Designing an antibody against mouse RNA-binding protein 12B-A

An arginine, set between a glutamate and a second arginine in a highly charged loop, marks the site considered here on mouse RNA-binding protein 12B-A (Rbm12b1). The binder is an antibody Fv. All structures and outcomes are computed predictions, with no experiment behind them.

Target: FYVHLKNLSLNTNKRDLRNLFRDTDLTNDQIKFVYKDERRTRYAFVMFKNQKDYNTALGLHKTVLQYRPVLIDPVSR

Starting design: VH: QVQLVQSGAEVKKPGASVKVSCKGSGYTFTDYYMHWVRQAPGQRLEWIGEINPYSGDTKYNQKFKGRVTLTVDISASTAYMELSSLRSEDTAVYYCARDEGYYNAFDIWGQGTLVTVSS VL: DVVMTQSPLSLPVTPGEPASISCRSSQSLVYSEGYTYLSWYLQKPGQSPQLLIYKVSNRDSGVPDRFSGSGSGTDFTLKISRVEAEDVGVYYCMQGTHWPYTFGQGTKVEIK

A model of the two together, with the target as the first chain:
Amino acid sequence: FYVHLKNLSLNTNKRDLRNLFRDTDLTNDQIKFVYKDERRTRYAFVMFKNQKDYNTALGLHKTVLQYRPVLIDPVSR
Amino acid sequence: QVQLVQSGAEVKKPGASVKVSCKGSGYTFTDYYMHWVRQAPGQRLEWIGEINPYSGDTKYNQKFKGRVTLTVDISASTAYMELSSLRSEDTAVYYCARDEGYYNAFDIWGQGTLVTVSS
Amino acid sequence: DVVMTQSPLSLPVTPGEPASISCRSSQSLVYSEGYTYLSWYLQKPGQSPQLLIYKVSNRDSGVPDRFSGSGSGTDFTLKISRVEAEDVGVYYCMQGTHWPYTFGQGTKVEIK
């Protein structure tokens, strides 16, 4: 039950993502920011524990967060 | 409307230093990594390094170690590249380039700054 | 450093015909989580490089759909389905997976 977040502001933190996904049961350990050579990227992965929360998250695709539409794609692994 | 505007051409003697500026406009300057790339006459493009304008963190191509310094002035939305101990081999067009990190690719380039090193 | 090798280095083309440029890396360009940071640029005469393709196959905004990228691992291809006069210049591949970032030698595309 993973989604791939893309186009994040470099200033987005885990609290911002929990607020974005506030209708789900999301904790910090379910959020992984992607780094390249110790540099933060605009990518993150979020694991959801159930199908309802996963579907809720996918429904937020292109929601604006910190002036950028967040792209939210399913991950098959 | 997004653009990077660089400072003008420079002529330097061997052993001198050069500082090239790159002013970003039309976007949030601290949201994008800034890279520097050079192109000597008839040669391929060569990556010099990058700076995160938000944190000031830098990464340099080891080829330039000890000779290059990248800095930013956030209030002026301007990045700087300083190259010291210039040699004739440093004659090139120097570009700044914006990287969103998401692409690991350079979507906006400055117009280039010719630096000529001659005795 | 990752060596990027392009072929051909010179590519005379007839307008309306397809063109293909190869780029090979000395190491895999696959980043963790399956992302591959291979990009293509066009430098028209007297201009700065411009981004065409990022992450192997994604066209940058405003790039015509006659440009397509493909490949995996160490072998990559840029195709132009129908070359137009405005497509002349030097094409570069770049890898952004490994520090330092490195470019190919360039492929000069010109009208014959």
């Amino acid at each position: 039950f993973y989604v791939h977040l893309k186009n994040l502001s470099l200033n987005t933190n885990k609290r911002d993502l929990r607020n974005l996904f506030r209708d789900t049961d999301l904790t910090n350990d379910q959020i992984k920011f992607v780094y390249k050579d110790e540099r933060r990227t605009r990518y993150a992965f979020v694991m959801f524990k159930n199908q309802k929360d996963y579907n809720t998250a996918l429904g937020l695709h292109k929601t604006v967060l910190q002036y950028r539409p967040v792209l939210i794609d399913p991950v098959s692994r | 409307q997004v653009q990077l505007v660089q400072s003008g051409a420079e002529v330097k003697k061997p052993g001198a230093s050069v500082k090239v500026s790159c002013k970003g406009s039309g976007y949030t300057f601290t949201d994008y990594y800034m890279h520097w790339v050079r192109q000597a006459p008839g040669q391929r493009l060569e990556w010099i390094g990058e700076i995160n304008p938000y944190s000031g963190d830098t990464k340099y191509n080891q080829k330039f170690k000890g000779r290059v310094t990248l800095t930013v002035d956030i209030s002026a939305s301007t990045a700087y590249m300083e190259l010291s101990s210039l040699r004739s081999e440093d004659t090139a067009v120097y570009y700044c380039a914006r990287d969103e990190g998401y692409y690991n690719a350079f979507d906006i380039w400055g117009q280039g700054t010719l630096v000529t090193v001659s005795s | 450093d990752v060596v990027m090798t392009q072929s051909p280095l010179s590519l005379p083309v007839t307008p309306g015909e397809p063109a293909s440029i190869s780029c090979r890396s000395s190491q895999s360009l696959v980043y963790s989580e399956g992302y591959t940071y291979l990009s293509w640029y066009l430098q028209k005469p007297g201009q700065s490089p411009q981004l065409l393709i990022y992450k192997v196959s994604n066209r940058d905004s405003g790039v015509p759909d006659r440009f397509s990228g493909s490949g995996s691992g160490t072998d990559f291809t840029l195709k132009i389905s129908r070359v137009e006069a405005e497509d002349v210049g030097v094409y570069y591949c770049m890898q952004g997976t490994h520090w330092p970032y490195t470019f190919g030698q360039g492929t000069k595309v010109e009208i014959k």

Numbering runs sequentially along each chain. Binder residues are marked heavy or light, and all others belong to the target. Each variant is built on the running best and compared with it. At first that is the starting design, which has no reliable placement on the target.

1. Q: Is light Y35L predicted to be beneficial, detrimental or neutral? A: Neutral. Replacing an aromatic ring in CDR-L1 with leucine leaves the antibody's placement just as uncertain, so no contacts can be compared. The starting design stays.

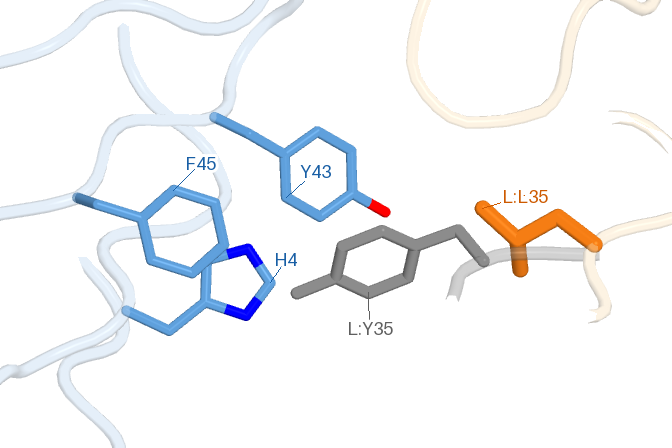
Light Y35L, with the old side chain gray, the new one orange, and target His4, Tyr43 and Phe45 blue. These views use one predicted model apiece and draw its polar contacts as dashes; the text counts only contacts that most of the models share.

2. Q: Would dropping heavy N104H mean missing a better predicted binder? A: No, it fares as poorly as the start. Neither an amide nor an imidazole at this CDR-H3 position gives a dependable pose, and the substitution is set aside.

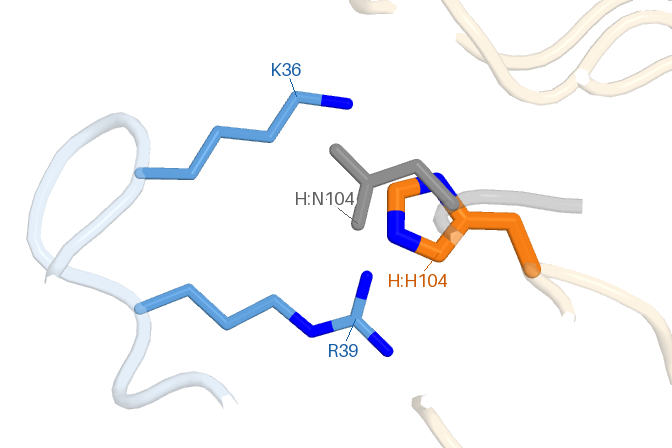
Heavy N104H beside target Lys36 and Arg39.

3. Q: Does heavy Y102W+Y103G+N104D make a better predicted binder? A: No, it is no different. CDR-H3 enlarges one ring, loses another and gains a negative charge, yet the antibody remains unsettled. None of these is kept.

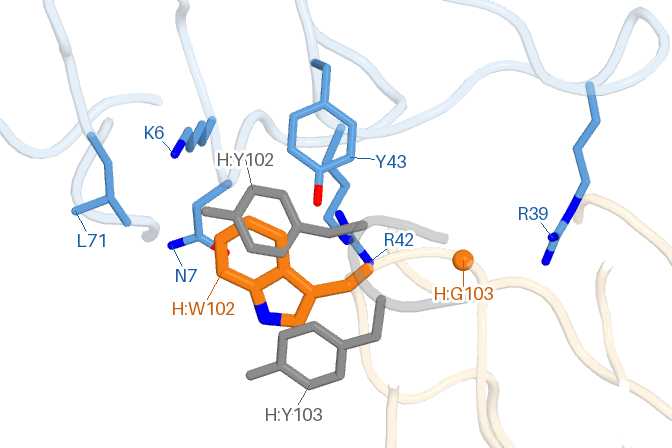
Heavy Y102W+Y103G near target Lys6, Asn7, Arg39, Arg42, Tyr43 and Leu71.

4. Q: How does predicted affinity change with heavy N104E? A: It rises. A negative charge in CDR-H3 plausibly suits a site rich in arginine and lysine, but the pose is still too doubtful for any contact to support that idea. This becomes the running best.

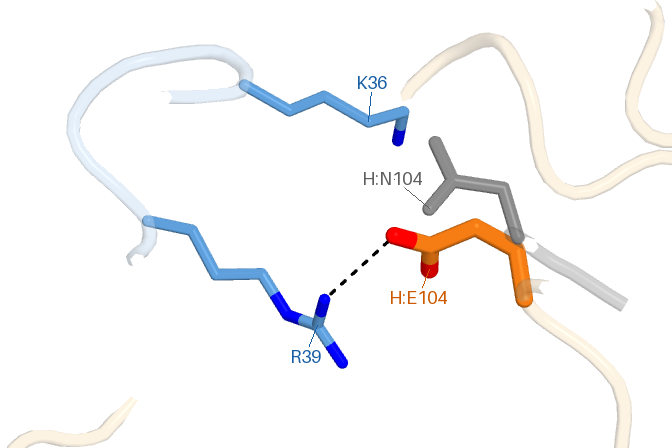
Heavy N104E beside target Lys36 and Arg39.

5. Q: Can heavy D57R+E104D be regarded as beneficial for predicted engagement? A: Yes, slightly, and both are carried forward. The pose is now credible, with heavy Asp104 forming salt bridges to Lys36 and Arg39, while heavy Arg57 in CDR-H2 finds no lasting partner. The shorter acid may hold its charge better between the two basic side chains, though its effect is not isolated. The same aspartate did not suffice in variant 3, where its neighbours also changed.

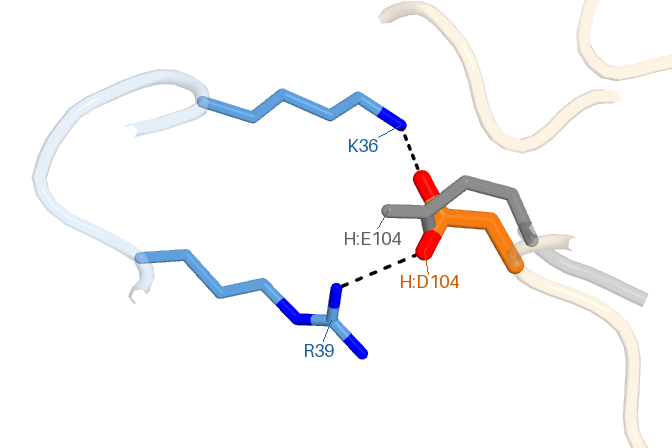
Heavy E104D beside target Lys36 and Arg39.

6. Q: Would heavy R57D+D104Y be a step backward? A: Yes, predicted binding worsens, and the pose becomes unreliable. Heavy Arg57 has no regular contact to lose, whereas a bulky, neutral tyrosine cannot reproduce the salt bridges from heavy Asp104 to Lys36 and Arg39. That is the likelier cause, and the running best stands.

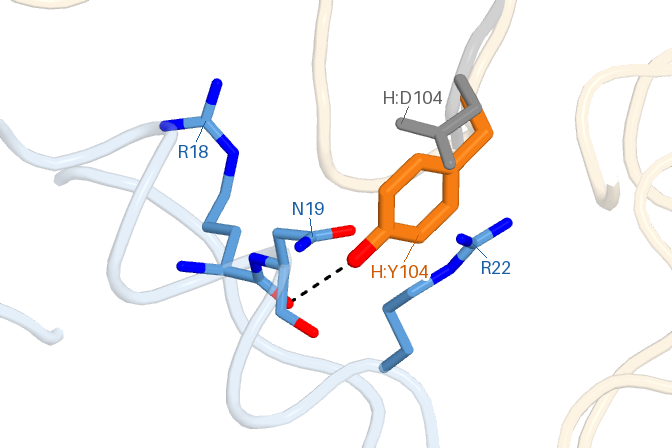
Heavy D104Y, with the old binder overlaid on the new pose, near target Arg18, Asn19 and Arg22.

7. Q: Which prediction fits heavy T28I+R57D: beneficial, detrimental or neutral? A: Neutral. Heavy Ile28 in CDR-H1 rests against Tyr67, where threonine had no consistent contact, and heavy position 57 stays unengaged with either charge. The added hydrophobic contact brings no net gain, so neither substitution is kept.

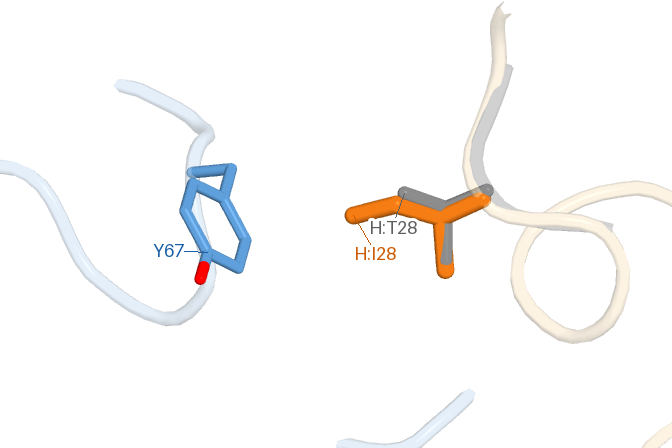
Heavy T28I beside target Tyr67.

8. Q: I'm tempted to drop heavy R57D + light S39N. Would I miss a better binder? A: No, drop it, as predicted binding declines slightly. Neither original residue holds the target, yet the pose turns uncertain, which the contacts do not explain. Since variant 7 tolerated heavy R57D, suspicion falls tentatively on the CDR-L1 substitution.

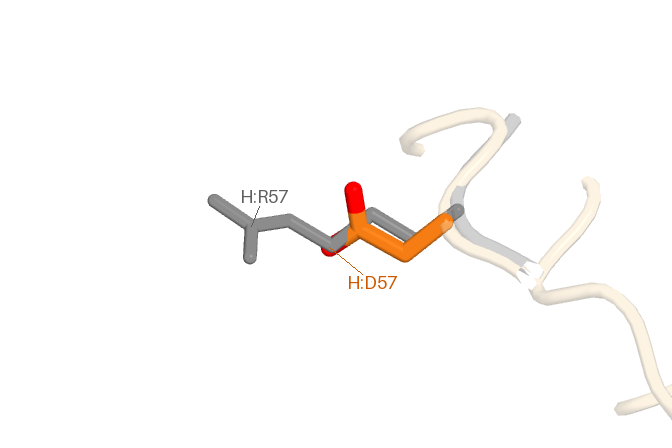
Heavy R57D, with no target residue near enough to show.

9. Q: Does heavy R57D+E100D improve modelled binding? A: No, it stays about the same. Heavy Asp100 in CDR-H3 retains the backbone hydrogen bond to Arg42 but loses glutamate's salt bridge to Arg68, presumably for lack of reach. Heavy position 57 remains idle. That bridge appears dispensable here, and the running best is unchanged.

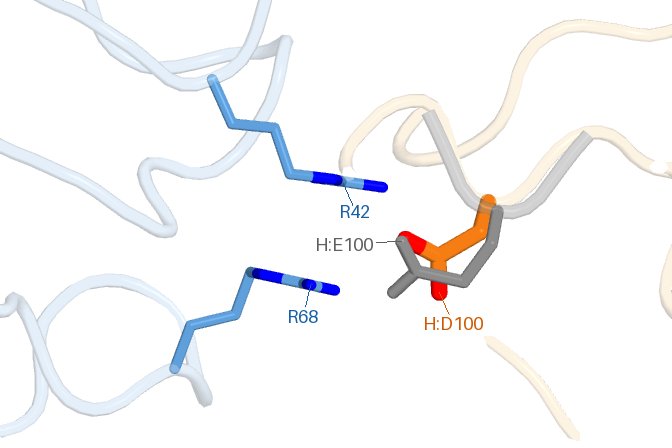
Heavy E100D beside target Arg42 and Arg68.

10. Q: What happens to predicted affinity with heavy R57D + light Y35N? A: It rises slightly, and both are adopted. Light Tyr35 only grazed His4, and neither light Asn35 nor heavy Asp57 engages the target consistently. Elsewhere, heavy Asp104 now nestles against Lys36. Removing the ring may let the antibody seat more closely, though the two substitutions cannot be separated.

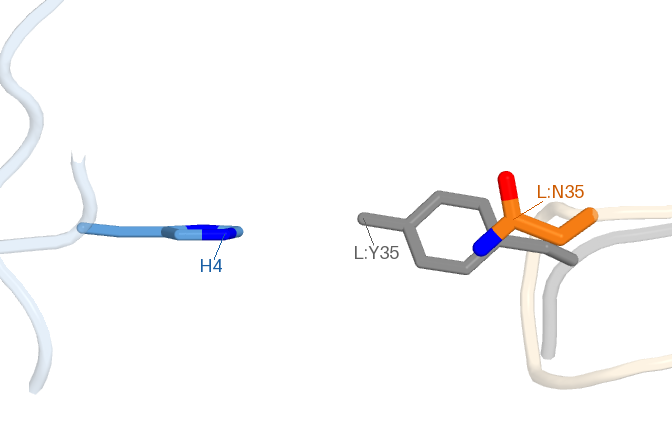
Light Y35N beside target His4.

11. Q: Is heavy D57Y+Y102W expected to benefit engagement of the target? A: Yes, slightly, making it the running best. Heavy Tyr57 lies against Glu38 and Arg39, which aspartate did not engage, and a ring suits the aliphatic stems of such side chains. Heavy Trp102 keeps tyrosine's contacts with Lys6, Asn7, Arg42 and Tyr43 and adds Leu71. Light Trp99 gains a hydrogen bond to Asp37. However, light Tyr31 loses its bond to the Asp37 backbone, and Lys36 loses its packing with heavy Asp104 and light Tyr37, perhaps limiting the gain.

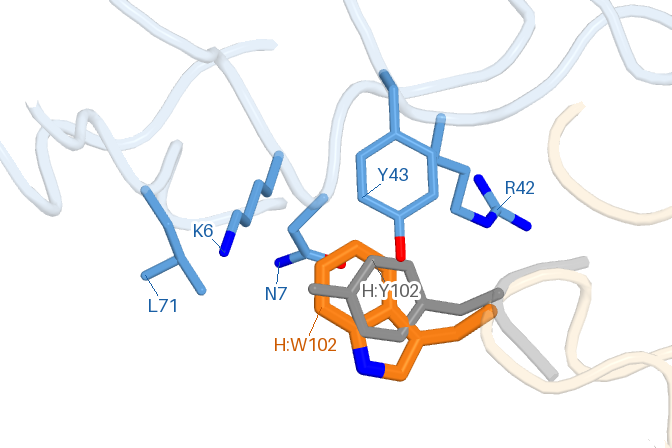
Heavy Y102W among target Lys6, Asn7, Arg42, Tyr43 and Leu71.

12. Q: Would heavy Y54S + light N35Y set predicted binding back? A: No, it is more like standing still. In CDR-H2, heavy Tyr54 leaned on Asn11, whereas serine merely brushes Leu10 and Asn11. Light Tyr35, replacing an unengaged asparagine, just reaches Tyr43. Both positions seem peripheral, and the pair is not retained.

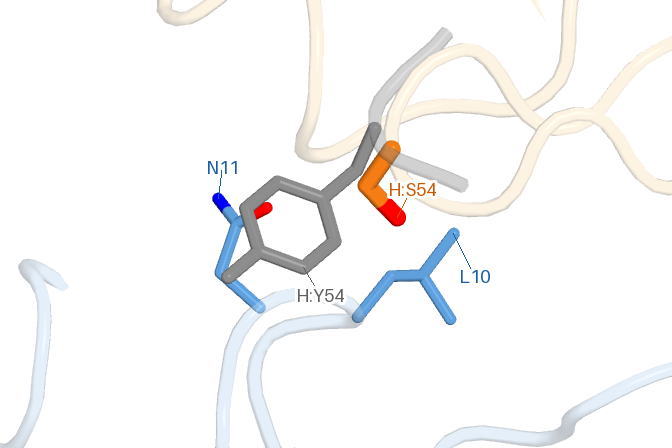
Heavy Y54S beside target Leu10 and Asn11.

13. Q: Is heavy Y57D+W102Y + light N35Y modelled as beneficial, detrimental or neutral? A: Detrimental, so the running best holds. Heavy Asp57 gives up the contacts with Glu38 and Arg39. Heavy Tyr102 loses Arg42 and Leu71 but gains a backbone hydrogen bond to Tyr43, against which light Tyr35 also settles. The lost packing may outweigh these additions, though no single substitution can be blamed.

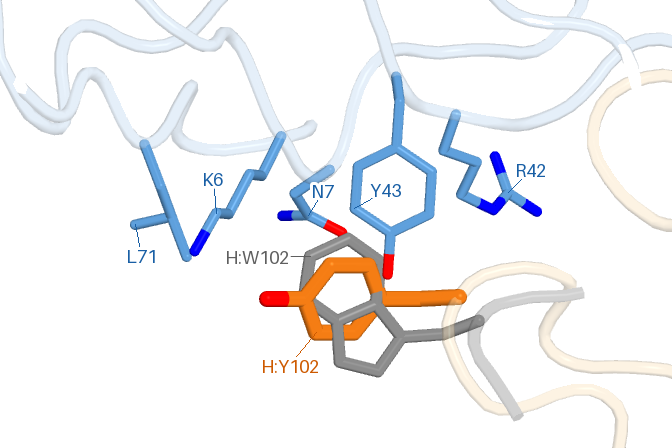
Heavy W102Y among target Lys6, Asn7, Arg42, Tyr43 and Leu71.

14. Q: Would leaving out heavy W102Y + light W99Y cost us a better binder? A: No, predicted binding is about the same, and it is left out. Heavy Tyr102 trades the Leu71 contact for a backbone hydrogen bond to Tyr43. In CDR-L3, light Tyr99 only skims Lys36, Asp37 and Arg39, where tryptophan bonded to Asp37 and pressed on Arg39. New contacts may compensate: heavy Lys59 forms a salt bridge with Asp37, light Glu33 meets Arg77, and light Tyr101 hydrogen-bonds to Lys36.

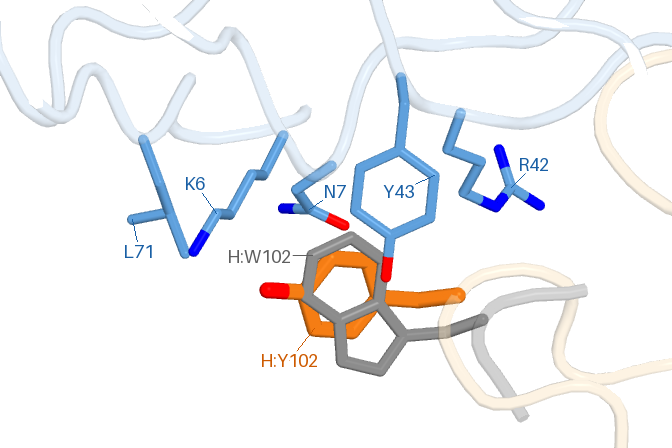
Heavy W102Y near target Lys6, Asn7, Arg42, Tyr43 and Leu71.

15. Q: Does heavy Y54S+W102D make a better predicted binder? A: Yes, it does, and both are kept. Heavy Asp102 retains only Arg42 and Tyr43 from tryptophan's broad footprint, and heavy Ser54 loosens the contact with Asn11. Meanwhile heavy Gly101 gains a backbone hydrogen bond to Arg39, light Tyr31 regains the Asp37 backbone and light Tyr37 returns to Lys36, although light Trp99 loses its bond to Asp37. A small acid may suit these basic surroundings even without a salt bridge. Heavy Y54S was part of a neutral variant earlier, so its share is unclear.

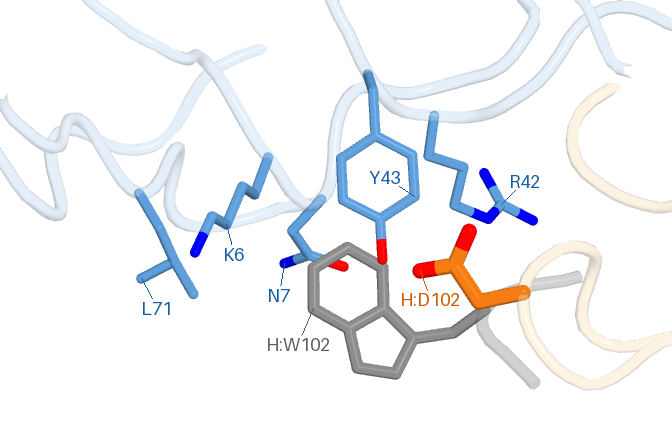
Heavy W102D among target Lys6, Asn7, Arg42, Tyr43 and Leu71.

16. Q: How does predicted affinity respond to heavy T28Y+D102Y? A: It holds steady. Heavy Tyr28 turns a glancing contact with Tyr67 into a firm one, and heavy Tyr102 extends to Lys6 and Asn7. Hydrogen bonds form from light Asn35 to Tyr43 and light Trp99 to Asp37, but disappear from heavy Thr30 to Asn11, heavy Gly101 to Arg39 and light Tyr31 to Asp37. Gains and losses seem to cancel, and nothing is carried forward.

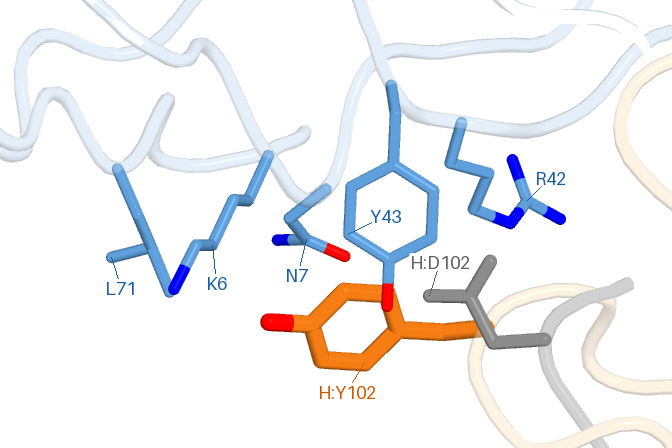
Heavy D102Y among target Lys6, Asn7, Arg42, Tyr43 and Leu71.

17. Q: Can heavy D102Y alone be regarded as beneficial? A: No, it is predicted to be detrimental. The ring adds contacts with Lys6 and Asn7, a backbone hydrogen bond to Tyr43 appears, and light Trp99 bonds to Asp37. Yet the negative charge is gone, as is the bond from heavy Gly101 to Arg39. These apparently matter more than the wider footprint, and heavy Asp102 stays.

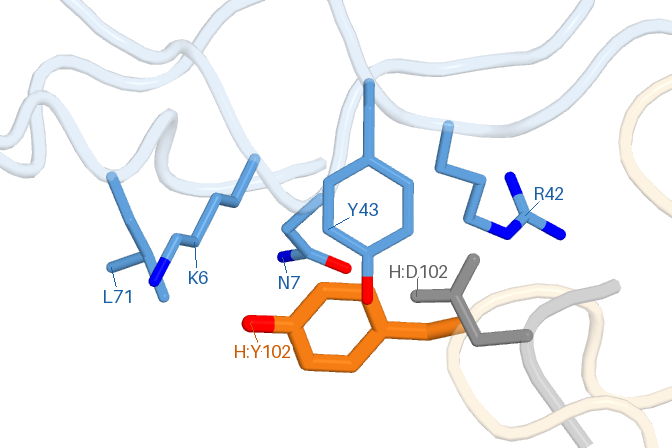
Heavy D102Y near target Lys6, Asn7, Arg42, Tyr43 and Leu71.

18. Q: Would heavy Y57W+D102Y + light E33D be a step backward? A: No, predicted binding stays level. Heavy Trp57 covers Glu38 and Arg39 as tyrosine did, and light position 33 remains unengaged. Heavy Tyr102 adds packing and a hydrogen bond at Asn7, and light Tyr31 engages Asp37 more fully, but heavy Asp31 loses its packing with Arg68 and heavy Gly101 its bond to Arg39. Since heavy D102Y alone is unfavorable, its companions may be offsetting it. The running best remains.

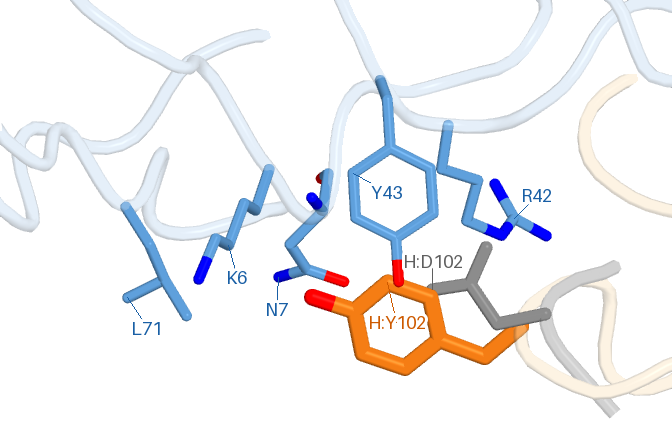
Heavy D102Y with target Lys6, Asn7, Arg42, Tyr43 and Leu71.

19. Q: Is heavy Y57W + light W99Y predicted to be beneficial, detrimental or neutral? A: Beneficial, and both are adopted. Heavy Trp57 offers a broader ring to the same Glu38 and Arg39, while light Tyr99 only grazes Asp37 and Arg39, where tryptophan lay against the arginine. Shifting bulk between the chains may fit this loop better, but neither substitution is tested alone and the contacts show no clear gain.

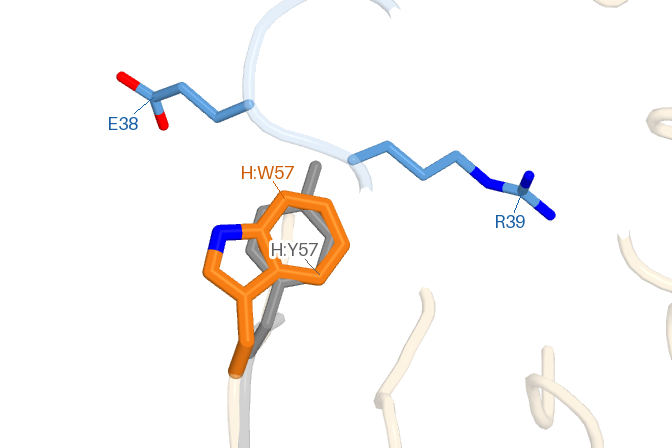
Heavy Y57W beside target Glu38 and Arg39.

Variant 19 is the overall best, with a confidently modelled interface and far better predicted binding than the start. It carries heavy Y54S+D57W+Y102D+N104D and light Y35N+W99Y.

Final design: VH: QVQLVQSGAEVKKPGASVKVSCKGSGYTFTDYYMHWVRQAPGQRLEWIGEINPSSGWTKYNQKFKGRVTLTVDISASTAYMELSSLRSEDTAVYYCARDEGDYDAFDIWGQGTLVTVSS VL: DVVMTQSPLSLPVTPGEPASISCRSSQSLVYSEGNTYLSWYLQKPGQSPQLLIYKVSNRDSGVPDRFSGSGSGTDFTLKISRVEAEDVGVYYCMQGTHYPYTFGQGTKVEIK

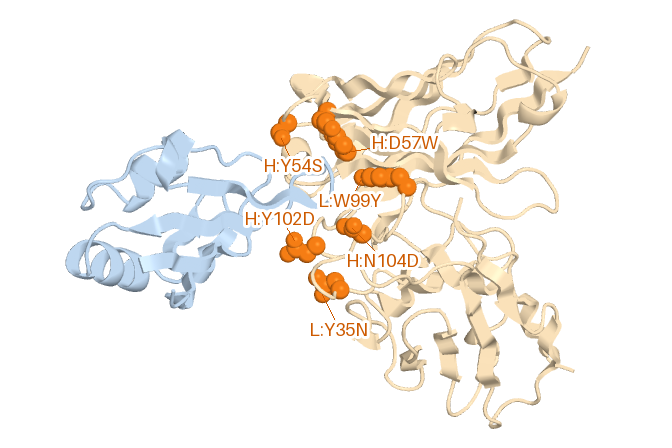
The final complex, with the target pale blue, the binder pale orange and side chains that differ from the start as orange spheres.

The predictions favor a binder that meets this basic site with acids and flanks them with aromatic rings. Arg39 is the hub, forming salt bridges with heavy Glu50, Asp99 and Asp104, bonding to the heavy Gly101 backbone and lying against heavy Tyr33 and Trp57. Lys36 is held by heavy Asp104 and by light Tyr31, Tyr37 and Gly96. In a second patch, heavy Asp31 pairs with Arg42 and Arg68, supported by hydrogen bonds from heavy Thr30 to Asn11, heavy Tyr32 to Arg68 and the heavy Glu100 backbone to Arg42.

The favored choices are aspartate at heavy 102 and 104 and a large aromatic residue at heavy 57, though only the preference for aspartate over tyrosine at heavy 102 is isolated. Heavy Ser54, light Asn35 and light Tyr99 contact little and are supported only in combination. The predictions argue against replacing either aspartate with tyrosine and, less firmly, against light S39N. Bulk added merely to touch more of the target does not reliably improve predicted binding.